# Designing a minibinder for a Pleurocapsa relaxase domain

The target is a relaxase/mobilization nuclease domain-containing protein from an unclassified Pleurocapsa.

Target sequence: MIGKITTGSCFRGLVDYLLDSNKMPQIVDTNLAGGDRNTMTWELNTCASQRPSTKKPVKHISVGFAPNDGELNSETIEEIAIAIIGELGYDNNQYLVVRHDRVDPKHDRNHEHDHFHILINMINLEGKG

Starting binder: QPETILERSRRRVLARRPYAQRRRNQGLSPSFRRFLRRFVRLLRRREDDDDDDDDGLVRMSFPLKNAFPPSQ

The two are predicted to dock like this:
Amino acid sequence: MIGKITTGSCFRGLVDYLLDSNKMPQIVDTNLAGGDRNTMTWELNTCASQRPSTKKPVKHISVGFAPNDGELNSETIEEIAIAIIGELGYDNNQYLVVRHDRVDPKHDRNHEHDHFHILINMINLEGKG
Amino acid sequence: QPETILERSRRRVLARRPYAQRRRNQGLSPSFRRFLRRFVRLLRRREDDDDDDDDGLVRMSFPLKNAFPPSQ
């Protein structure tokens, strides 16, 4: 299992990356009310505006699996993602979990295995980072 | 009065918490939950460690066949 956490300042950029149609995105789970990239981004920014002193409210977790782990179903990915969010202590935070397809018909890139992404807003709904 | 976007977001987060909590408690074996705790601890350590020689990746092995409780 491979993973990385990064922080950032731009929800628009990460939402657009995650939902880029060229990556064959599948929303695995979210607690955002918005149904598209624009309403999701606005929802995230509005929540983060409660604490403007936090310059990097965007947290991005990428998780990859080995090719020998086989193809994972969405329920498995959801369970792992929810567990990671809980271990990070973000149960009161907005999140978006997106899977990118390991199988791409024109694939030769480095997508030889399943991976998914977790977007977390570090500013919770009470305005705390 | 119309609900604000923050009020709507709060309601949705709170409504999803009981579901997320049940998924964590039922879906993963104890050994895999321990593995994930260590995995997350290492992720957080690498997030703050910005050494040029370190790509920030955490690599850990776990046999995923053991990630879930046995079925009934």

All structures and binding outcomes here are computational predictions, and none has been measured.

## Helix 1 and the strand

What happens when the starting binder, our first reference, takes p.Arg10Tyr, p.Tyr19Asn and p.Arg59Lys? In helix 1, Arg10 touches target Leu125, while Tyr19 meets target Ile82 and hydrogen-bonds to Glu78. Arg59, in the strand, lies against target Ile2.

The mutant is predicted to impair binding. Tyr10 and Lys59 keep those partners, but Asn19 loses its hold and binder Arg23 leaves target Glu79. The missing aromatic ring is a plausible cause.

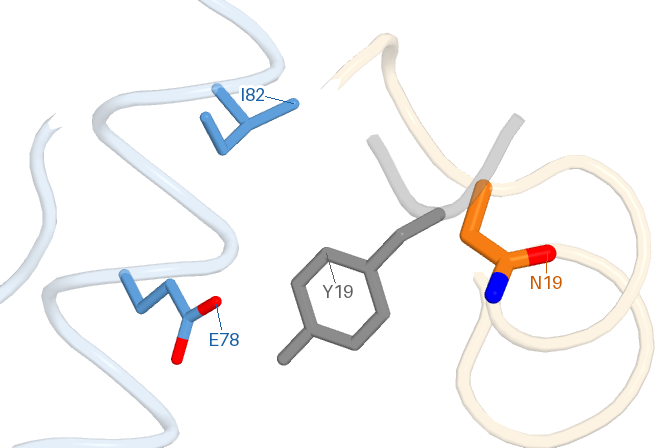
The p.Tyr19Asn site with target Glu78 and Ile82, showing the old side chain in gray, the new in orange and target residues in blue. Throughout, dashed lines are the polar contacts of just the one model drawn; the text counts only contacts that most of the models share.

Does p.Leu57Ile matter, where a loop leucine rests against target Lys4?

The calculation finds little difference, so the reference stands. Ile57 also reaches target Lys4, suggesting that either branching pattern serves.

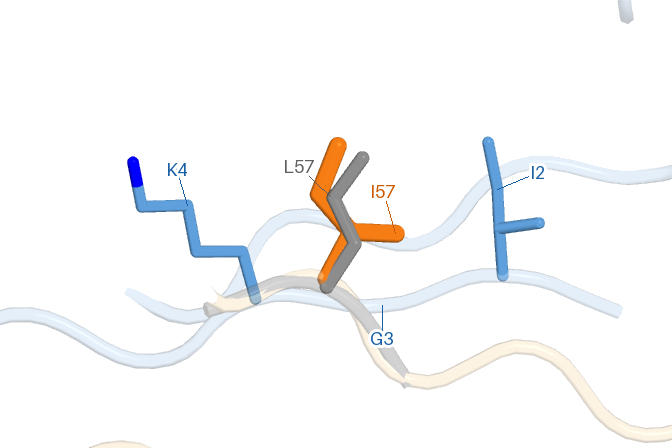
The p.Leu57Ile site with target Ile2, Gly3 and Lys4.

## The helices near target Glu43 and Glu87

How do p.Ser9Met, p.Leu43Met and p.Arg44Glu fare together? Ser9 in helix 1 hydrogen-bonds to target Glu43 and Gln94. In helix 2, Leu43 covers target Gly3, Lys4 and Ile5, and Arg44 touches target Leu88.

This mutant is expected to enhance affinity and becomes the reference. Met9 trades the hydrogen bonds for contact with target Trp42, Glu43, Thr46 and Leu125. Met43 additionally reaches target Ile61, and Glu44 stays against target Leu88. Broader nonpolar contact probably helps, though the credit cannot be divided.

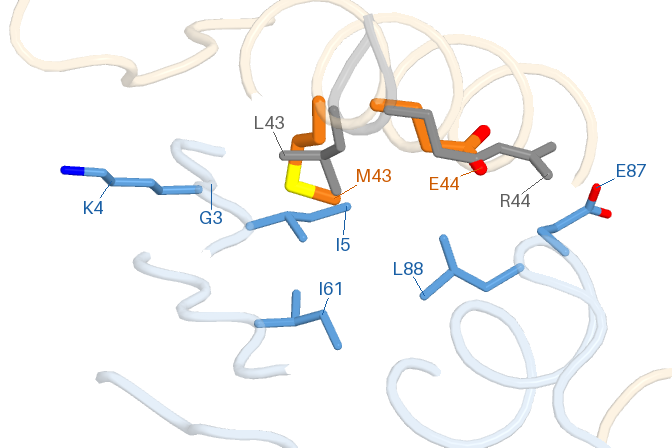
The p.Leu43Met and p.Arg44Glu sites with target Gly3, Lys4, Ile5, Ile61, Glu87 and Leu88.

What does p.Met9Glu do to the contact with target Trp42, Glu43, Thr46 and Leu125?

It is predicted to destabilize the complex and is not kept. The binder shifts, leaving Glu9 without a stable partner. A carboxylate likely suits neither the nonpolar surface nor the negative charge of target Glu43.

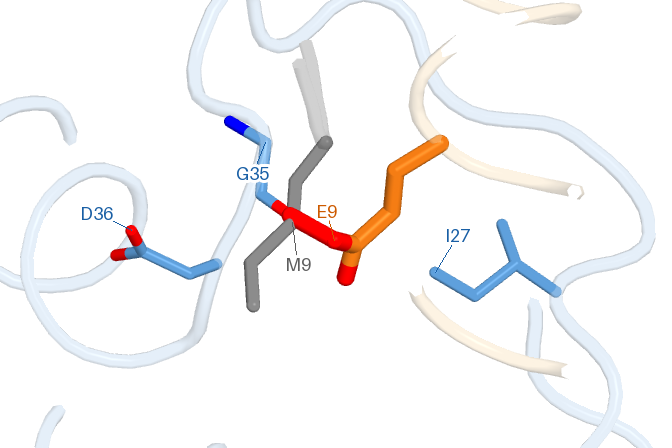
The p.Met9Glu site, with the old binder overlaid on the new pose, near target Ile27, Gly35 and Asp36.

What follows from p.Arg37Lys, at a helix 2 salt bridge to target Glu87?

Predicted binding is essentially unchanged, and Arg37 stays. Lys37 touches target Glu87 without the salt bridge, which therefore seems dispensable.

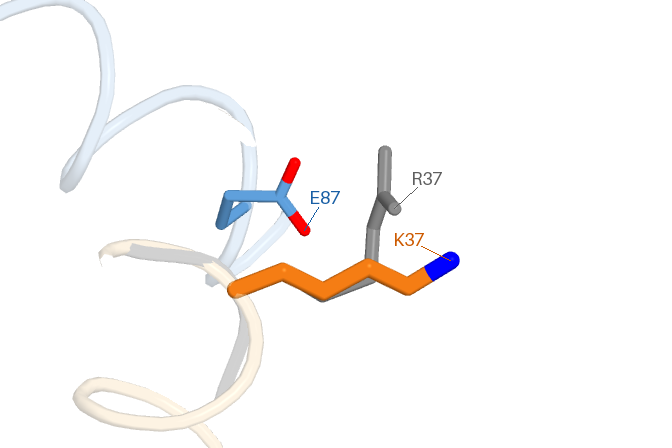
The p.Arg37Lys site with target Glu87.

## Along both helices

What comes of p.Val13Leu, p.Arg16His and p.Arg23Glu in helix 1? Val13 touches target Asn92 and Leu125. Arg16 forms a salt bridge with target Asp29, and Arg23 with target Glu78 and Glu79.

The calculation disfavors this mutant. Leu13 keeps its neighbors, but His16 only grazes target Asn31 and Glu23 disengages. Losing positive charge opposite acidic residues is the likely cost, perhaps compounded by repulsion of Glu23.

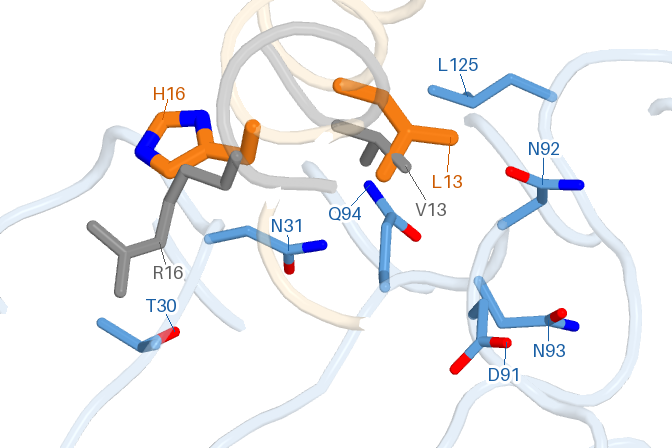
The p.Val13Leu and p.Arg16His sites with target Asn31, Asn92 and Leu125.

How does helix 2 respond to p.Glu47Trp? Glu47 touches target Ile5 and pairs with target Lys59.

Affinity is expected to stay about level, so Glu47 remains. Trp47 spreads over target Ile5, Thr7 and Lys59, and the added surface may offset the lost salt bridge.

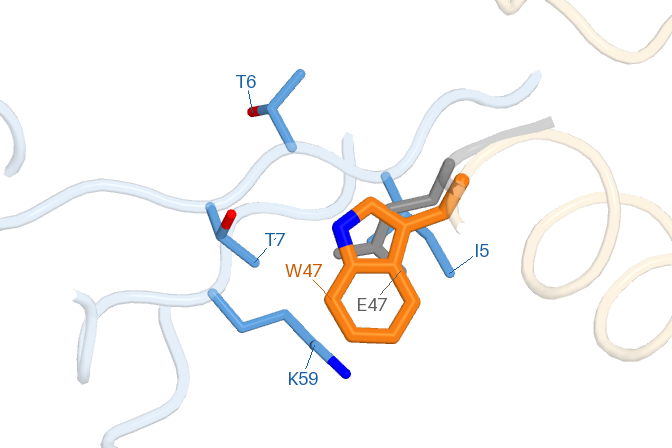
The p.Glu47Trp site with target Ile5, Thr7 and Lys59.

What about p.Val13Ser, p.Arg33Tyr and p.Met60Leu? Val13 sits against target Asn92 and Leu125, Arg33 in helix 2 has no regular partner, and Met60 in the strand bonds through its backbone to target Met1.

Together they are expected to reduce affinity and are dropped. Tyr33 finds target Ala83 and Leu60 preserves the backbone bond, but Ser13 loses target Asn92. Binder Tyr19 and Arg23 also give up polar links to target Glu78 and Glu79, respectively. These losses may outweigh the gains.

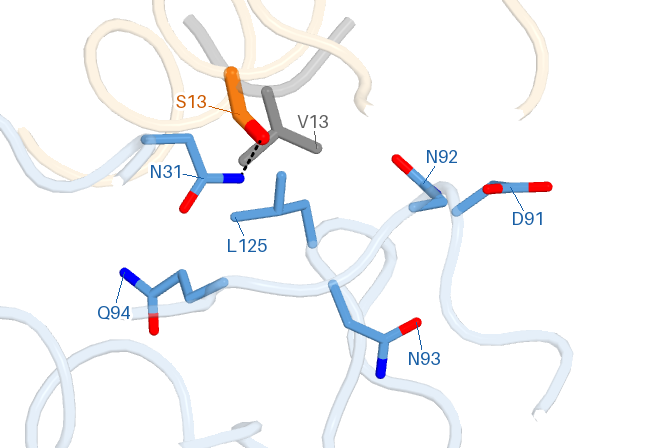
The p.Val13Ser site with target Asn31, Asn92 and Leu125.

What is the effect of p.Ala20Leu, where a helix 1 alanine just brushes target Ile82?

The mutation is predicted to stabilize the complex and joins the reference. Leu20 nestles against target Ile82 and Tyr95, apparently filling nonpolar space that a methyl group cannot.

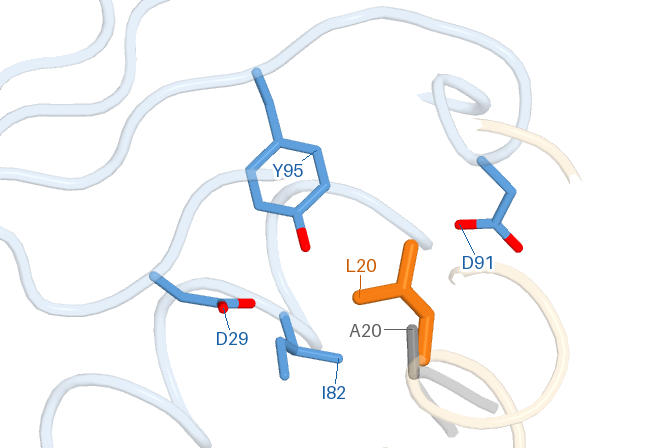
The p.Ala20Leu site with target Asp29, Ile82, Asp91 and Tyr95.

## The loops and the surface around target Glu79

Do p.Ile5Pro, p.Arg10Glu and p.Gly27Asn alter the picture? In helix 1, Ile5 touches target Trp42 and Arg10 hydrogen-bonds to the backbone of target Leu125. Gly27, between the helices, skims target Glu79.

The calculation shows no clear preference, and the reference holds. Pro5 and Glu10 stay beside their partners, though the bond to target Leu125 goes. Asn27 hydrogen-bonds to target Glu79 while binder Leu28 lets go of it, so gains and losses may cancel.

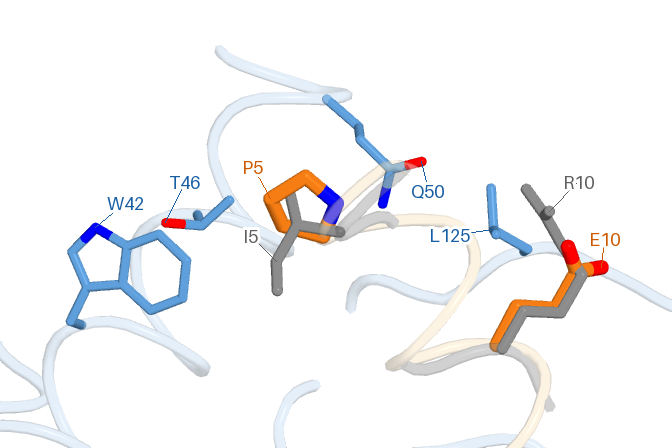
The p.Arg10Glu and p.Ile5Pro sites with target Trp42, Thr46, Gln50 and Leu125.

Does p.Asp53Gly register, at a loop position with no lasting target contact?

Predicted affinity hardly moves, and Asp53 is retained. Gly53 is equally detached, which probably explains the indifference.

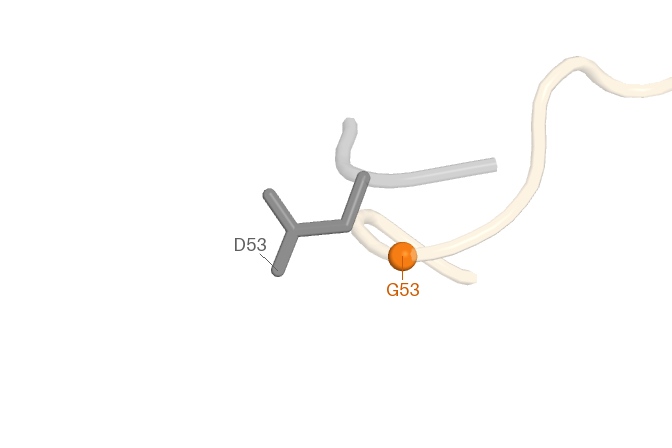
The p.Asp53Gly site, with no target residue close enough to draw.

What happens with p.Arg23Ser alone? Arg23 lies along target Glu79 and Ile82, forming a salt bridge with the former.

Binding is predicted to be impaired, so Arg23 stays. Ser23 reaches neither residue, and binder Arg17 loses its hydrogen bond to target Asn92. The site appears to need length, positive charge or both.

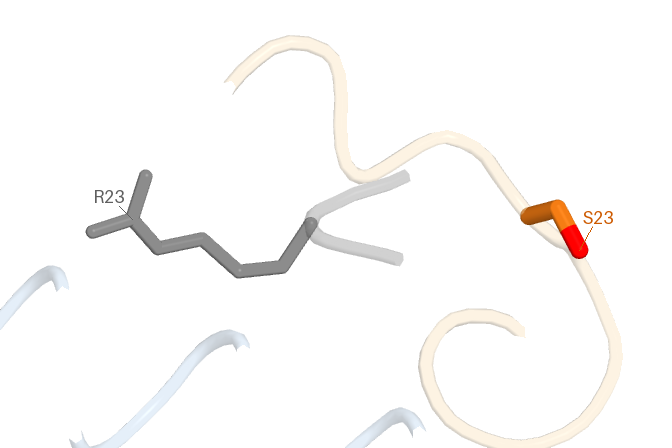
The p.Arg23Ser site, with the old binder overlaid on the new pose and no target residue close enough to draw.

How do p.Met9Leu, p.Arg23Met and p.Phe39Val compare with the reference? Met9 spans target Trp42, Glu43, Thr46 and Leu125, and Arg23 engages target Glu79 and Ile82. Phe39 in helix 2 covers target Met1, Ile2, Gly3 and Val63.

This combination is disfavored by the calculation. Leu9 loses target Trp42 and Leu125, Met23 keeps its neighbors without the salt bridge, and Val39 loses contact. Any of these could contribute, and nonpolar character alone seems insufficient without reach.

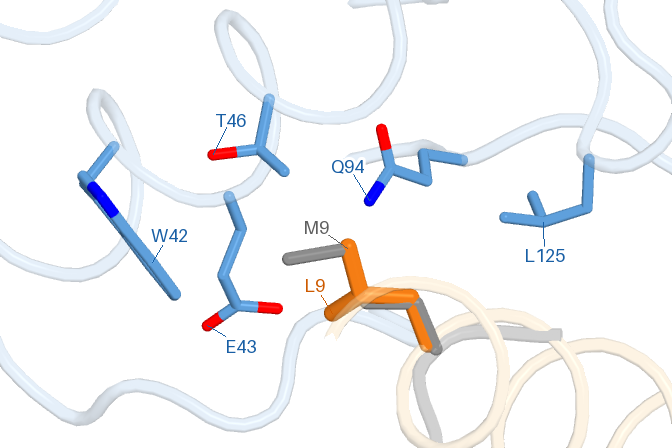
The p.Met9Leu site with target Trp42, Glu43, Thr46 and Leu125.

What changes with p.Phe32Met, where a helix 2 ring touches target Met1 and Ile80?

Computed binding is much the same, and Phe32 remains. Met32 holds only target Ile80, perhaps enough because binder Phe35 and Leu36 also cover target Met1.

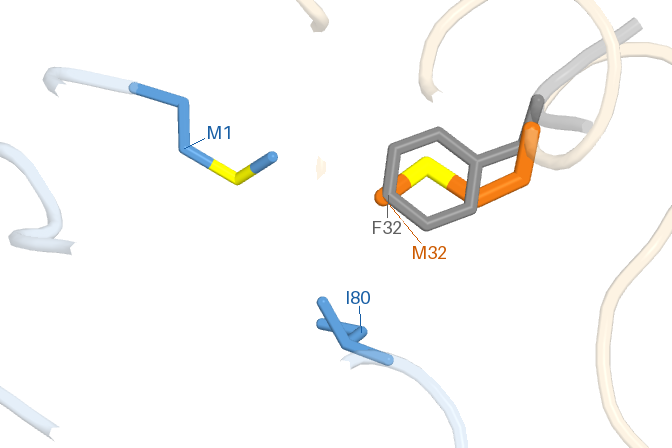
The p.Phe32Met site with target Met1 and Ile80.

## The arginines and the linking loop

What results from p.Arg12Glu, p.Arg17Phe and p.Arg41Glu? In helix 1, Arg12 rests on target Leu32 and Ala33, while Arg17 touches target Asp91 and hydrogen-bonds to Asn92. Arg41 in helix 2 grazes target Glu87.

The mutant is predicted to destabilize the complex and is set aside. Neither glutamate finds a partner, and Phe17 keeps only target Asp91. Stripping positive charge and hydrogen-bond donors from beside an acidic surface is probably costly.

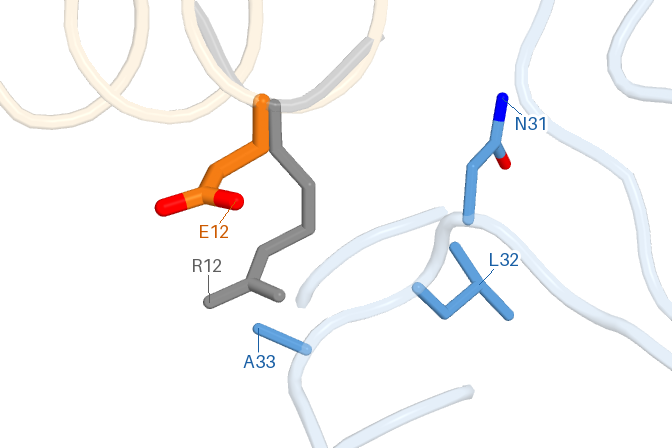
The p.Arg12Glu site with target Asn31, Leu32 and Ala33.

How do p.Arg10Glu and p.Gly27Asn behave alongside p.Asp55Gly? Arg10 bonds to the backbone of target Leu125, Gly27 skims target Glu79, and the loop backbone at Asp55 bonds to target Lys4.

No appreciable change in affinity is expected, so the reference is unaltered. Glu10 loses its hydrogen bond while Asn27 gains one to target Glu79, possibly an even trade. Gly55 keeps the backbone bond, which needs no side chain.

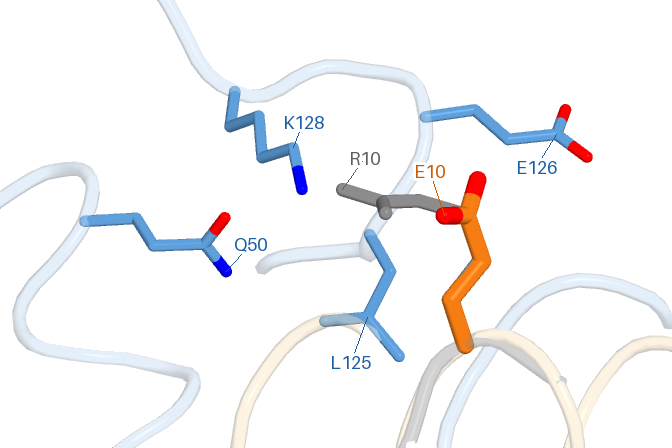
The p.Arg10Glu site with target Gln50, Leu125, Glu126 and Lys128.

What do p.Val13Trp, p.Arg16Val and p.Glu47Ile bring? Val13 touches target Asn92, Asn93 and Leu125. Arg16 pairs with target Asp29 and hydrogen-bonds to Tyr95, and Glu47 pairs with target Lys59.

They are expected to reduce affinity and are not adopted. Trp13 contacts target Asn31, Asn92 and Leu125, but Val16 detaches, Ile47 keeps only target Ile5, and binder Arg23 leaves target Glu79. Since Trp47 is tolerated without its salt bridge, the helix 1 losses are the likelier cause.

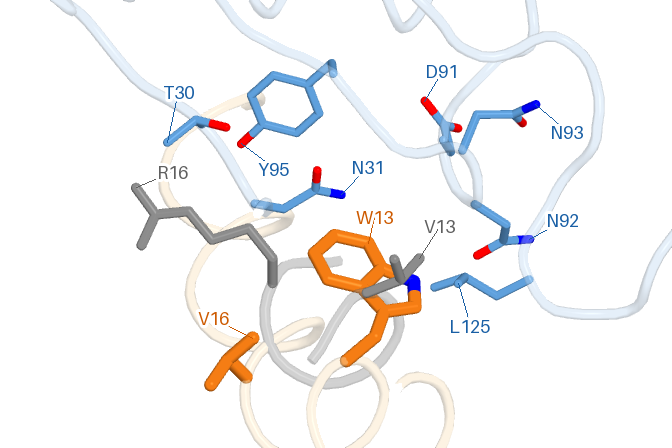
The p.Val13Trp and p.Arg16Val sites with target Asn31, Asn92, Asn93, Tyr95 and Leu125.

And if p.Arg10Glu and p.Gly27Asn come with p.Leu28Met? Arg10 bonds to target Leu125, and in the linking loop Gly27 skims target Glu79 while Leu28 leans on it.

This mutant is predicted to improve binding and becomes the reference. Glu10 still touches target Leu125. The backbones of binder Gln26, Asn27 and Met28 now hydrogen-bond to target Glu79, as does the Asn27 side chain, and Met28 reaches target Ile80. The other two mutations make little difference in earlier combinations, which points to Met28 helping seat the loop, though it is never tested alone.

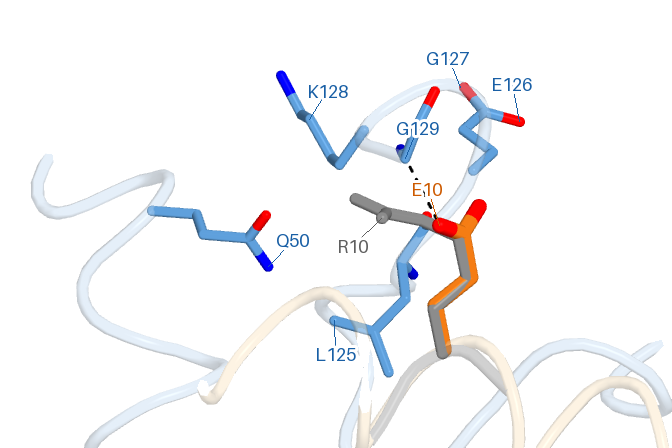
The p.Arg10Glu site with target Gln50, Leu125, Glu126 and Lys128.

Where do p.Glu10Ser, p.Arg24Asn and p.Leu64Glu lead? Glu10 touches target Leu125. Arg24, in the linking loop, lies on target Ile82 and Ala83 and pairs with Asp91. Leu64, in the tail, meets target Phe65, Asp69 and Leu72.

The calculation strongly disfavors this mutant. Ser10 and Asn24 retain only glancing contacts, Glu64 comes away, and the backbone bonds from binder residues 26 to 28 to target Glu79 vanish. An unseated loop and a charge facing a largely nonpolar patch could both contribute.

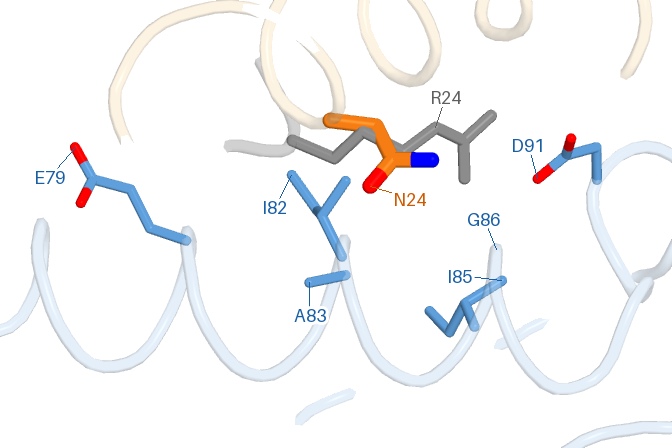
The p.Arg24Asn site with target Glu79, Ile82, Ala83, Gly86 and Asp91.

## The whole interface

The best design carries p.Ser9Met, p.Arg10Glu, p.Ala20Leu, p.Gly27Asn, p.Leu28Met, p.Leu43Met and p.Arg44Glu. It is predicted to bind far better than the starting binder, with a confidently modelled interface.

Final binder: QPETILERMERRVLARRPYLQRRRNQNMSPSFRRFLRRFVRLMERREDDDDDDDDGLVRMSFPLKNAFPPSQ

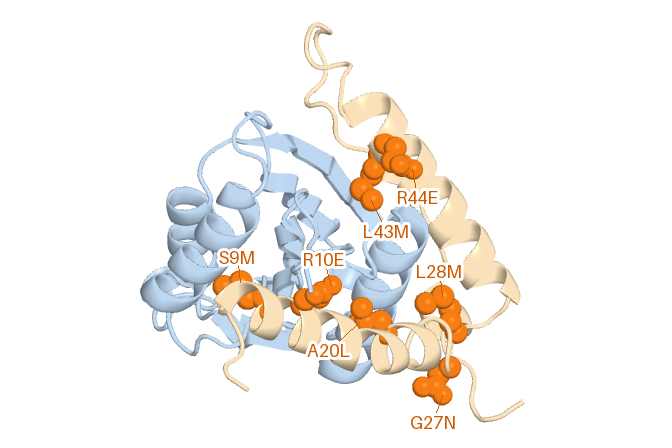
The final complex, with the target pale blue, the binder pale orange and side chains that differ from the start as orange spheres.

The predictions favor nonpolar side chains with enough reach: Met9 between target Trp42 and Leu125, and Leu20 against target Ile82 and Tyr95. Single mutations support both. Evidence from combinations also supports Tyr19, Phe39, Met43 and Leu64, along with a modestly sized Val13.

Opposite the target's acidic residues, they favor long, positive side chains, most clearly Arg23 at target Glu78 and Glu79, and probably Arg16 at target Asp29 and Arg24 at target Asp91. They also favor a loop with Asn27 and Met28 that offers backbone hydrogen bonds to target Glu79. The binder's strand pairs with target Met1 and Gly3 through its backbone, while binder positions 32, 37, 47, 53 and 57 each tolerate a substitution.

The calculations argue against an acid at binder position 9, a short side chain at 23, and combinations that strip arginines from helix 1 and the adjoining loop, shrink Tyr19 or Phe39, or put a charge at position 64.